Tuning a minibinder against a bacterial lipoyl-binding domain-containing protein

The target is a bacterial lipoyl-binding domain-containing protein: MAYEVQLGGLSVRAEVREQENGCFEVVVDDHATVVDARFPEPGVMHLVRDGEAFEVDVRAIEDGHEVTLYGTRYSVQVLDERKKALRGFGGGAGGRGGSESIKTSMPGKVVALLVESGQQVSAGQGVVVVEAMKMENELRATRDGVVGTVAVAEGDAVEGGALLLEIAPLDEA

The starting minibinder is: SPAAEERRREALRTMLWMMLTFNAREGRRLREEAGGDEDAEEDIQRYLAELRQAFLSVMARTLREMAEAQ

Predicted starting complex, target first:
């Protein structure tokens, strides 16, 4: 499969070739690399190229995916802006004080609940693990808060977009 | 500057290589787990397309930040 990617005023050509042995060759601007890639856990991939290490982290979050790319020269983290904006818009007056809904983006099974109702959580803390198509995804709180409604139990099958739990904002008033 | 542009181009190449590698390997694994189920293929392609959009957003932001730092 071939791509021409235009970003930031740059144009780069790429191609993915499946080899006869079932491995992949990735070619970017005529640089072909046979990939030494490992998945130490679902959604996390480690790559090595010319002695340089890279990491890709794909994590399911509320109504989207968080992708993080690491390398010796780059460390970047981006939240899907459409989903972030919708969450903030739906949060009521000011938007900052609204509850966070933790949902699955695709059908799956609840493998673990890492928190319980009433528990205080920090931004970035894992709250639930969902298996989707045999990939385990740890969903995390995006802000400090207190776990409110827990709508699922371990072992439950869930539909895409299903509510798993809510995190209420920390209310010091 | 030509040097700054080349640095951004190399960054784009590297990030694109990372994205394509991830999606190819993930797609293969998901298809193997589905065991050839044709109904699963639509879901897999949709998921991979969503991932591509998330990756492209990261790449575009990275390039913009690099350009602004010049």
């Amino acid at each position: 499969m071939a791509y021409e990617v235009q970003l930031g005023g740059l144009s780069v050509r790429a191609e993915v070739r499946e080899q006869e042995n079932g491995c992949f060759e990735v070619v970017v601007d005529d640089h072909a690399t046979v990939v030494d890639a490992r998945f130490p856990e679902p959604g996390v991939m480690h790559l090595v190229r010319d002695g340089e290490a890279f990491e890709v982290d794909v994590r399911a979050i509320e109504d989207g995916h968080e992708v993080t790319l690491y390398g010796t020269r780059y460390s970047v983290q981006v939240l899907d802006e459409r989903k972030k904006a919708l969450r903030g818009f739906g949060g009521g007056a000011g938007g900052r004080g609204g509850s966070e809904s933790i949902k699955t983006s695709m059908p799956g099974k609840v493998v673990a609940l890492l928190v319980e109702s009433g528990q205080q959580v920090s931004a970035g803390q894992g709250v639930v693990v969902v298996e989707a198509m045999k990939m385990e995804n740890e969903l995390r709180a995006t802000r400090d808060g207190v776990v409110g409604t827990v709508a699922v139990a371990e072992g439950d099958a869930v539909e895409g977009g299903a509510l798993l739990l809510e995190i209420a904002p920390l209310d010091e008033a | 500057s030509p040097a700054a542009e080349e640095r951004r181009r190399e960054a784009l190449r590297t990030m694109l290589w990372m994205m394509l590698t991830f999606n190819a390997r993930e797609g293969r694994r998901l298809r193997e787990e589905a065991g050839g189920d044709e109904d699963a293929e639509e879901d897999i392609q949709r998921y991979l397309a969503e991932l591509r959009q998330a990756f492209l957003s990261v790449m575009a932001r990275t390039l913009r930040e690099m350009a602004e730092a010049q």

Nothing here comes from measurement, as every structure and every effect on binding is a prediction.

Is the R25K mutant expected to keep, gain or lose binding? It is likely to keep it. In the binder's first helix, Arg25 rests against target Phe24 and Phe39 and hydrogen bonds to the backbone of target Ala37. Lysine touches the same residues without that bond, which suggests the bond is dispensable. The starting design remains the baseline, the best design so far, on which each mutant is built.

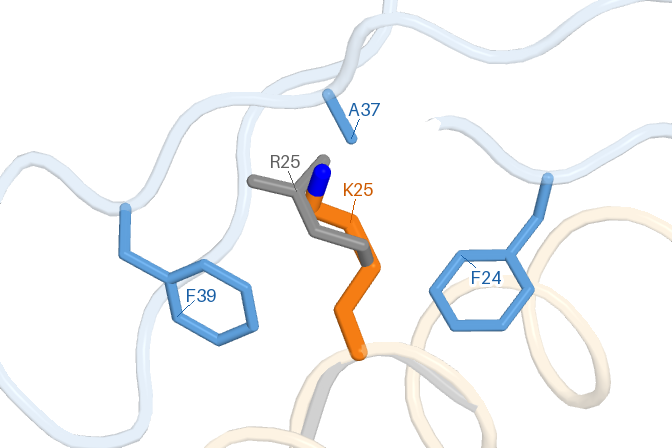
R25K is overlaid near target Phe24, Ala37 and Phe39, with the old side chain gray, the new one orange and target residues blue. Only one of the repeated predictions is pictured each time, with dashes for its possible hydrogen bonds; the text follows the consensus of the predictions, so the two can differ.

Is predicted binding better after T14E/R25H, or not? Better, yes. In the first helix, Thr14 hydrogen bonds to target Arg49, whereas Glu14 forms a salt bridge with target Arg73, despite lying near the like charge of target Glu52. Binder Glu10 also pairs with that Arg73, while His25 keeps only target Phe39. The new charge pairs may help, but neither substitution is tested alone here. This mutant becomes the baseline.

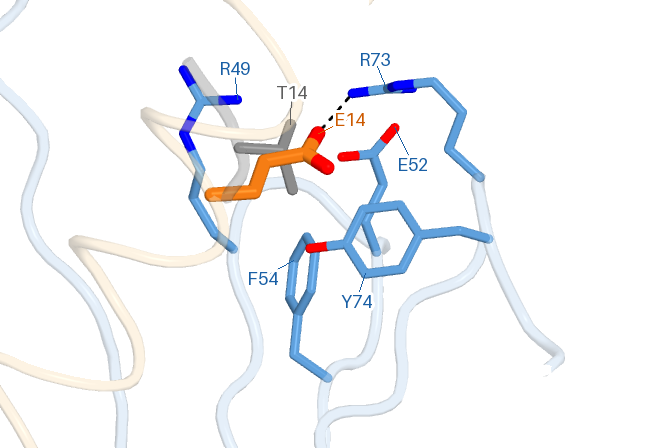
T14E is shown with target Arg49, Glu52, Phe54, Arg73 and Tyr74.

Up, down or flat: where does modelled binding go after T21S/L51Q? Far down. In the baseline, first-helix Thr21 nestles among target Phe24, Val35, Met45 and Leu47, and second-helix Leu51 touches target Val58. Serine removes a methyl group and glutamine adds polarity, so either could weaken these nonpolar contacts. The mutant cannot be placed reliably on the target, so its own contacts are unknown.

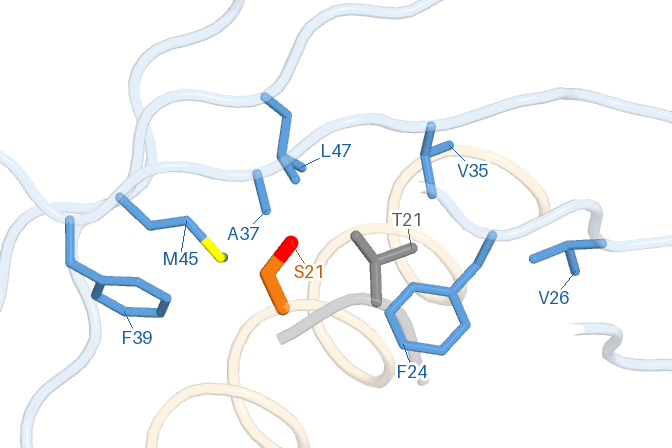
T21S is shown with target Phe24, Val35, Met45 and Leu47.

What is the computed binding verdict on A11L? Favorable: stronger binding. Ala11 in the first helix touches target Tyr74, while the larger leucine meets target Tyr70. Binder Met15 and Met18 also gain contact with that tyrosine, and Glu14 hydrogen bonds to it. This cluster appears to outweigh the loss of the salt bridges to target Arg73. Leu11 joins the baseline.

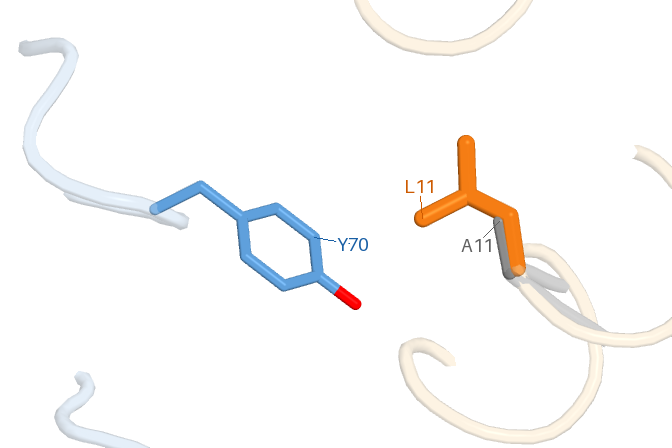
A11L is overlaid beside target Tyr70.

Would M18I tighten or loosen the predicted grip on the target? Loosen it, greatly. Met18 reaches from the first helix to target Met45, Phe54, Val56 and Tyr70. Isoleucine picks up target Leu69 but loses Met45 and Tyr70, and binder Thr62 also parts from that tyrosine. A short, branched side chain probably cannot span this patch as flexible methionine does.

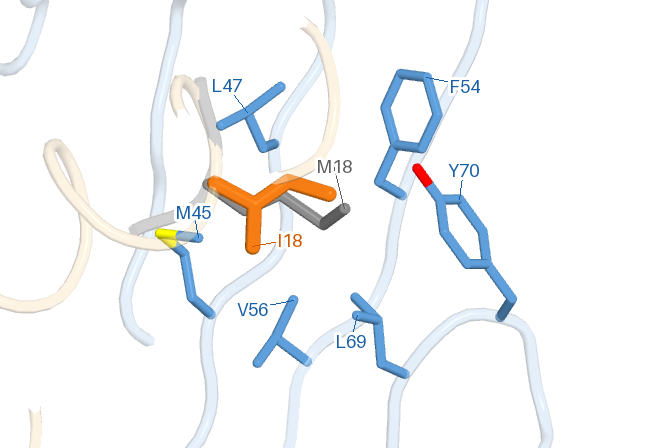
M18I is shown with target Met45, Phe54, Val56, Leu69 and Tyr70.

Should we expect T21Y to keep, gain or lose binding? It is likely to lose a great deal. No dependable bound arrangement emerges, but an aromatic ring may be too bulky for the space Thr21 fills among target Phe24, Val35, Met45 and Leu47. The earlier serine mutant is consistent with a need for a close fit, although it carries another substitution.

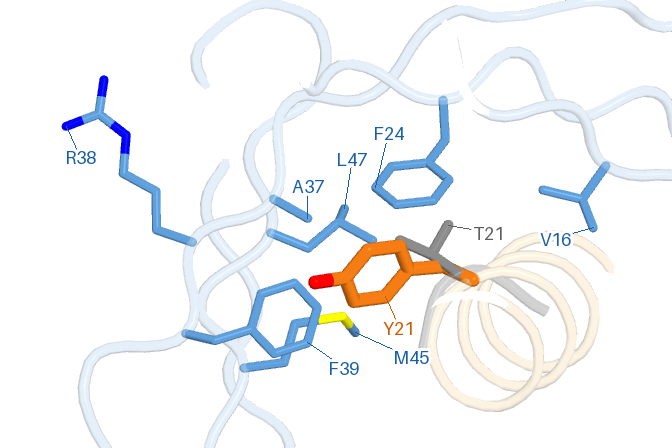
T21Y is laid onto the baseline pose near target Phe24, Phe39, Met45 and Leu47.

Is modelled binding better after I44L/F55L, or not? No, it is much worse. Both positions lie in the second helix. Phe55 covers target Val56, Val58 and Val67, whereas leucine reaches only Val67, and binder Trp17 also loses target Phe54. Neither residue at binder position 44 has a steady partner here, so the missing ring is the likelier cause, though the pair does not isolate it.

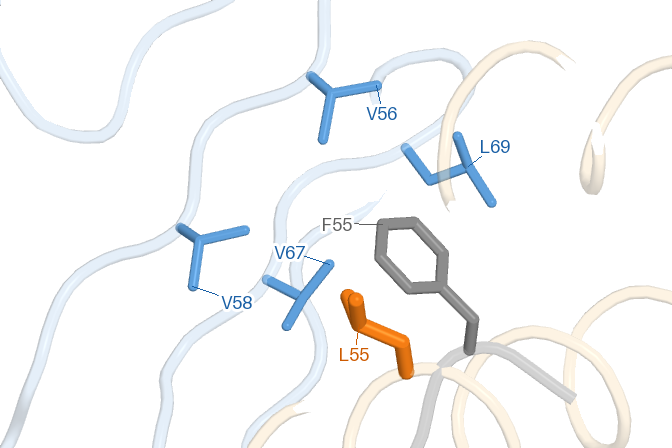
F55L is shown with target Val56, Val58, Val67 and Leu69.

Does predicted binding go up, go down or stay flat after E14T? Down. Restoring threonine recovers the hydrogen bond to target Arg49 and removes the like charge near target Glu52. However, the bond to target Tyr70 disappears, and binder Leu11 and Met15 lose that ring too. With Leu11 present, glutamate seems valuable for holding this cluster together, and it stays.

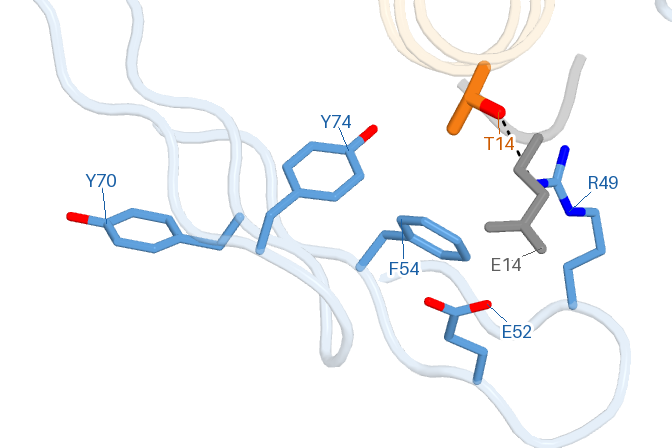
E14T is shown with target Arg49, Glu52, Phe54 and Tyr70.

What verdict do the predictions give on I44D/M59A? Unfavorable: much weaker binding. In the second helix, Met59 lies against target Leu7, which alanine only grazes. Binder Leu16 and Trp17 also lose target Val5 and Phe54, respectively. Asp44, like Ile44, has no lasting target contact. Lost nonpolar packing is a plausible cause, but the added charge could also matter.

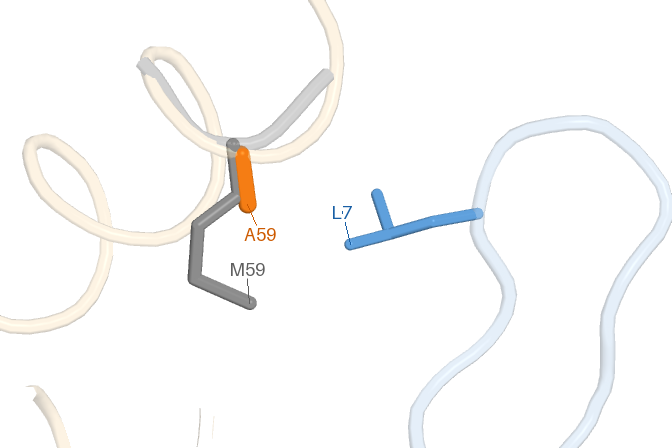
M59A is overlaid beside target Leu7.

Would H25N/V58A tighten or loosen the modelled grip? Loosen it, by a wide margin. Asn25 keeps the histidine's contact with target Phe39. The binder's Val58, in the second helix, sits against target Val67, Leu69 and Tyr74, and alanine loses Leu69. Binder Met15, Trp17 and Met18 shed contacts as well. The smaller side chain may leave a gap, although H25N could share the blame.

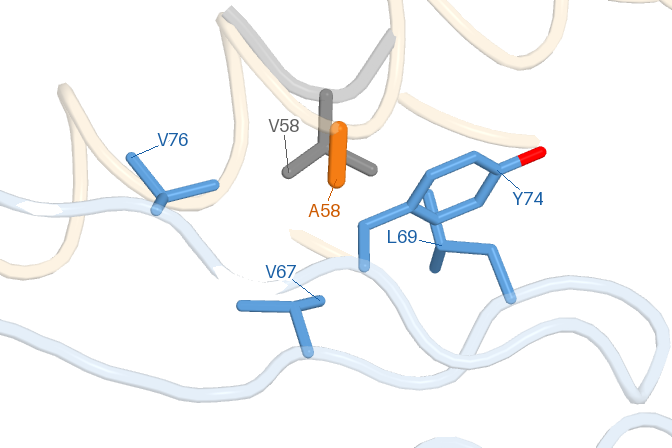
V58A is shown with target Val67, Leu69, Tyr74 and Val76.

Is L11F expected to keep, gain or lose binding? It is likely to lose heavily. Leu11 rests on target Tyr70, but the phenylalanine mutant has no trustworthy placement from which to read contacts. Since leucine outperforms both alanine and phenylalanine, the position seems to suit a medium-sized aliphatic group better than a broad, rigid ring.

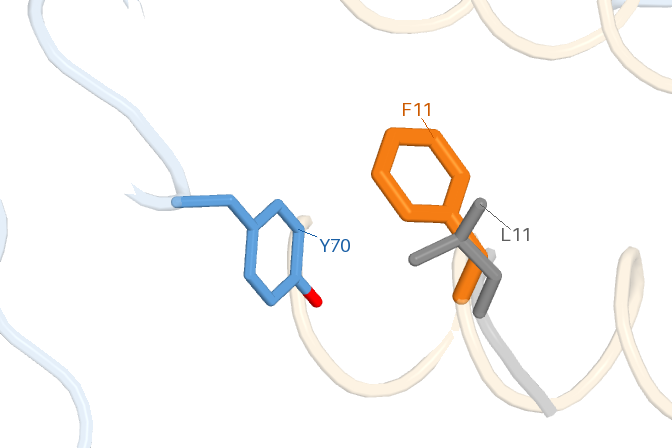
L11F is laid onto the baseline pose beside target Tyr70.

Is computed binding better after E14D, or not? No, it is far worse. Asp14 forms salt bridges with target Arg49 and Arg73 but lacks the hydrogen bond to target Tyr70, which binder Met15 also leaves. Aspartate is one methylene shorter than glutamate, so, as with threonine, the problem may be reach. New salt bridges do not guarantee a better design.

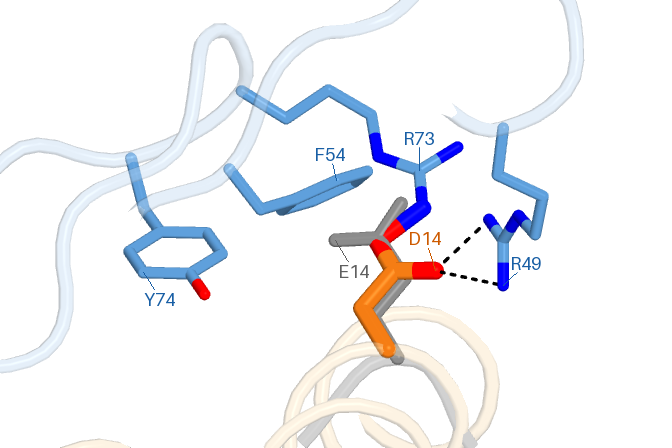
E14D is overlaid near target Arg49, Phe54, Arg73 and Tyr74.

Up, down or flat: what is predicted for binding after L30Q? Flat. Neither Leu30 nor Gln30, in the first helix, holds a steady target contact in this comparison, and target Val35 merely trades binder Thr21 for Trp17. The position appears to tolerate a polar residue, but the baseline keeps leucine.

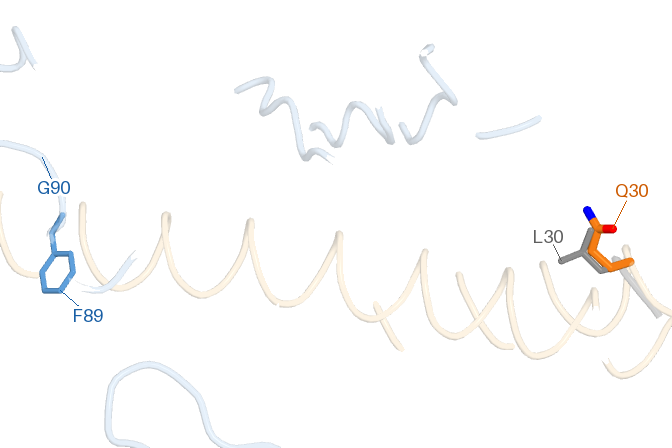
L30Q is shown with target Phe89 and Gly90.

What is the modelled binding verdict on T62I? Favorable: stronger binding. In the second helix, Thr62 touches target Tyr70 and hydrogen bonds to target Tyr74. Isoleucine gives up that bond and lies against both rings and target Leu69. Binder Phe22 and Leu51 also gain target Val56 and Val58, respectively. Extra nonpolar surface apparently suits this patch better than a hydroxyl does, and Ile62 enters the baseline.

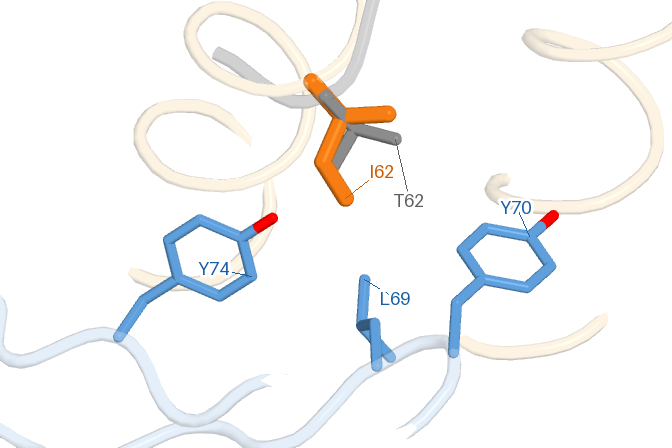
T62I is shown with target Leu69, Tyr70 and Tyr74.

Would M18I/Y47S tighten or loosen the computed grip? Loosen it. Ile18 again exchanges target Met45 and Tyr70 for Leu69. In the second helix, Tyr47 leans on target His65 and Met106, and serine holds neither. The drop is milder than for M18I alone, but the baseline has changed, so this does not show that Y47S helps.

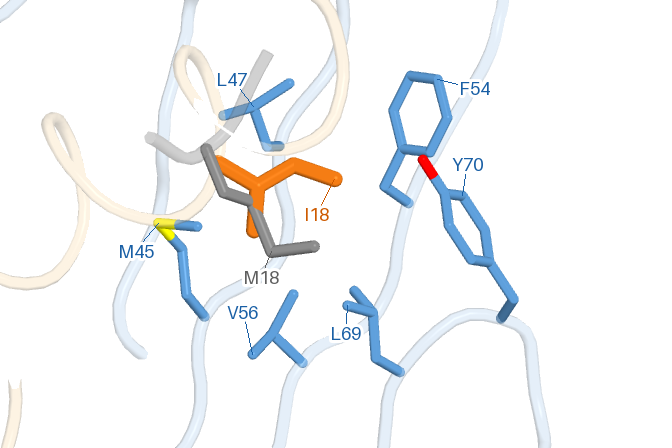
M18I is shown with target Met45, Leu47, Phe54, Val56, Leu69 and Tyr70.

Should we expect W17I/V58A to keep, gain or lose binding? It is likely to lose a lot. First-helix Trp17 spreads across target Val26, Thr33, Arg49 and Phe54, while isoleucine gains target Val35 but gives up Thr33 and Phe54. Binder Ala58 again misses target Leu69. Both substitutions shrink interface side chains, and either could account for the loss.

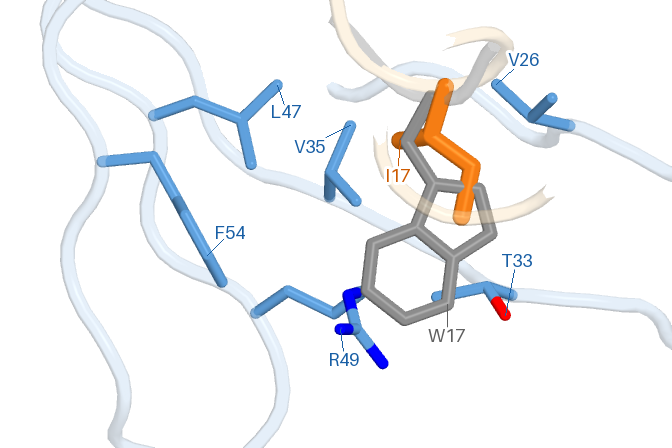
W17I is shown with target Val26, Thr33, Val35, Arg49 and Phe54.

The best design overall carries A11L/T14E/R25H/T62I and is predicted to bind far better than the start, with a confidently modelled interface. Its sequence is: SPAAEERRRELLREMLWMMLTFNAHEGRRLREEAGGDEDAEEDIQRYLAELRQAFLSVMARILREMAEAQ

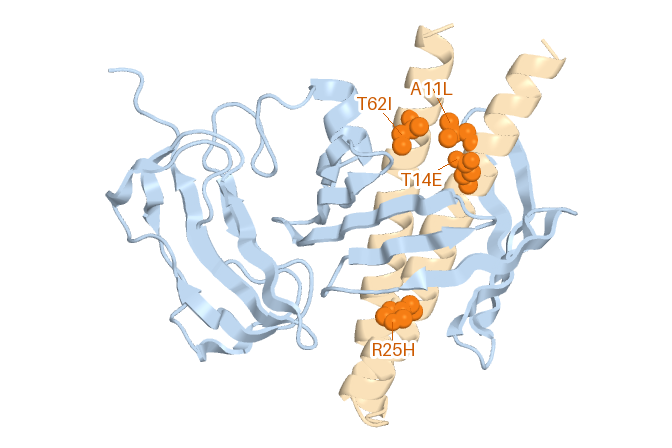
The final complex shows the target in pale blue and the binder in pale orange, with side chains that differ from the start as orange spheres.

What does this target want from a binder? The predictions favor two helices that cover its largely nonpolar strands with closely fitting side chains. On the first helix, that means a long, flexible Met18 and a compact Thr21. Around target Tyr70, they favor a medium aliphatic Leu11, a Glu14 long enough to hydrogen bond to the tyrosine, and a nonpolar Ile62 from the second helix. They also support keeping the binder's aromatic Trp17 and Phe55 and its nonpolar Val58 and Met59, though that evidence comes only from paired substitutions.

The predictions argue against tyrosine at binder position 21, phenylalanine at 11, isoleucine at 18 and threonine or aspartate at 14, and more tentatively against trimming the nonpolar face. Binder positions 25 and 30 look more forgiving, accepting lysine and glutamine, respectively, with little change. Across these mutants, modelled binding seems to depend more on snug packing and a hold on target Tyr70 than on added salt bridges.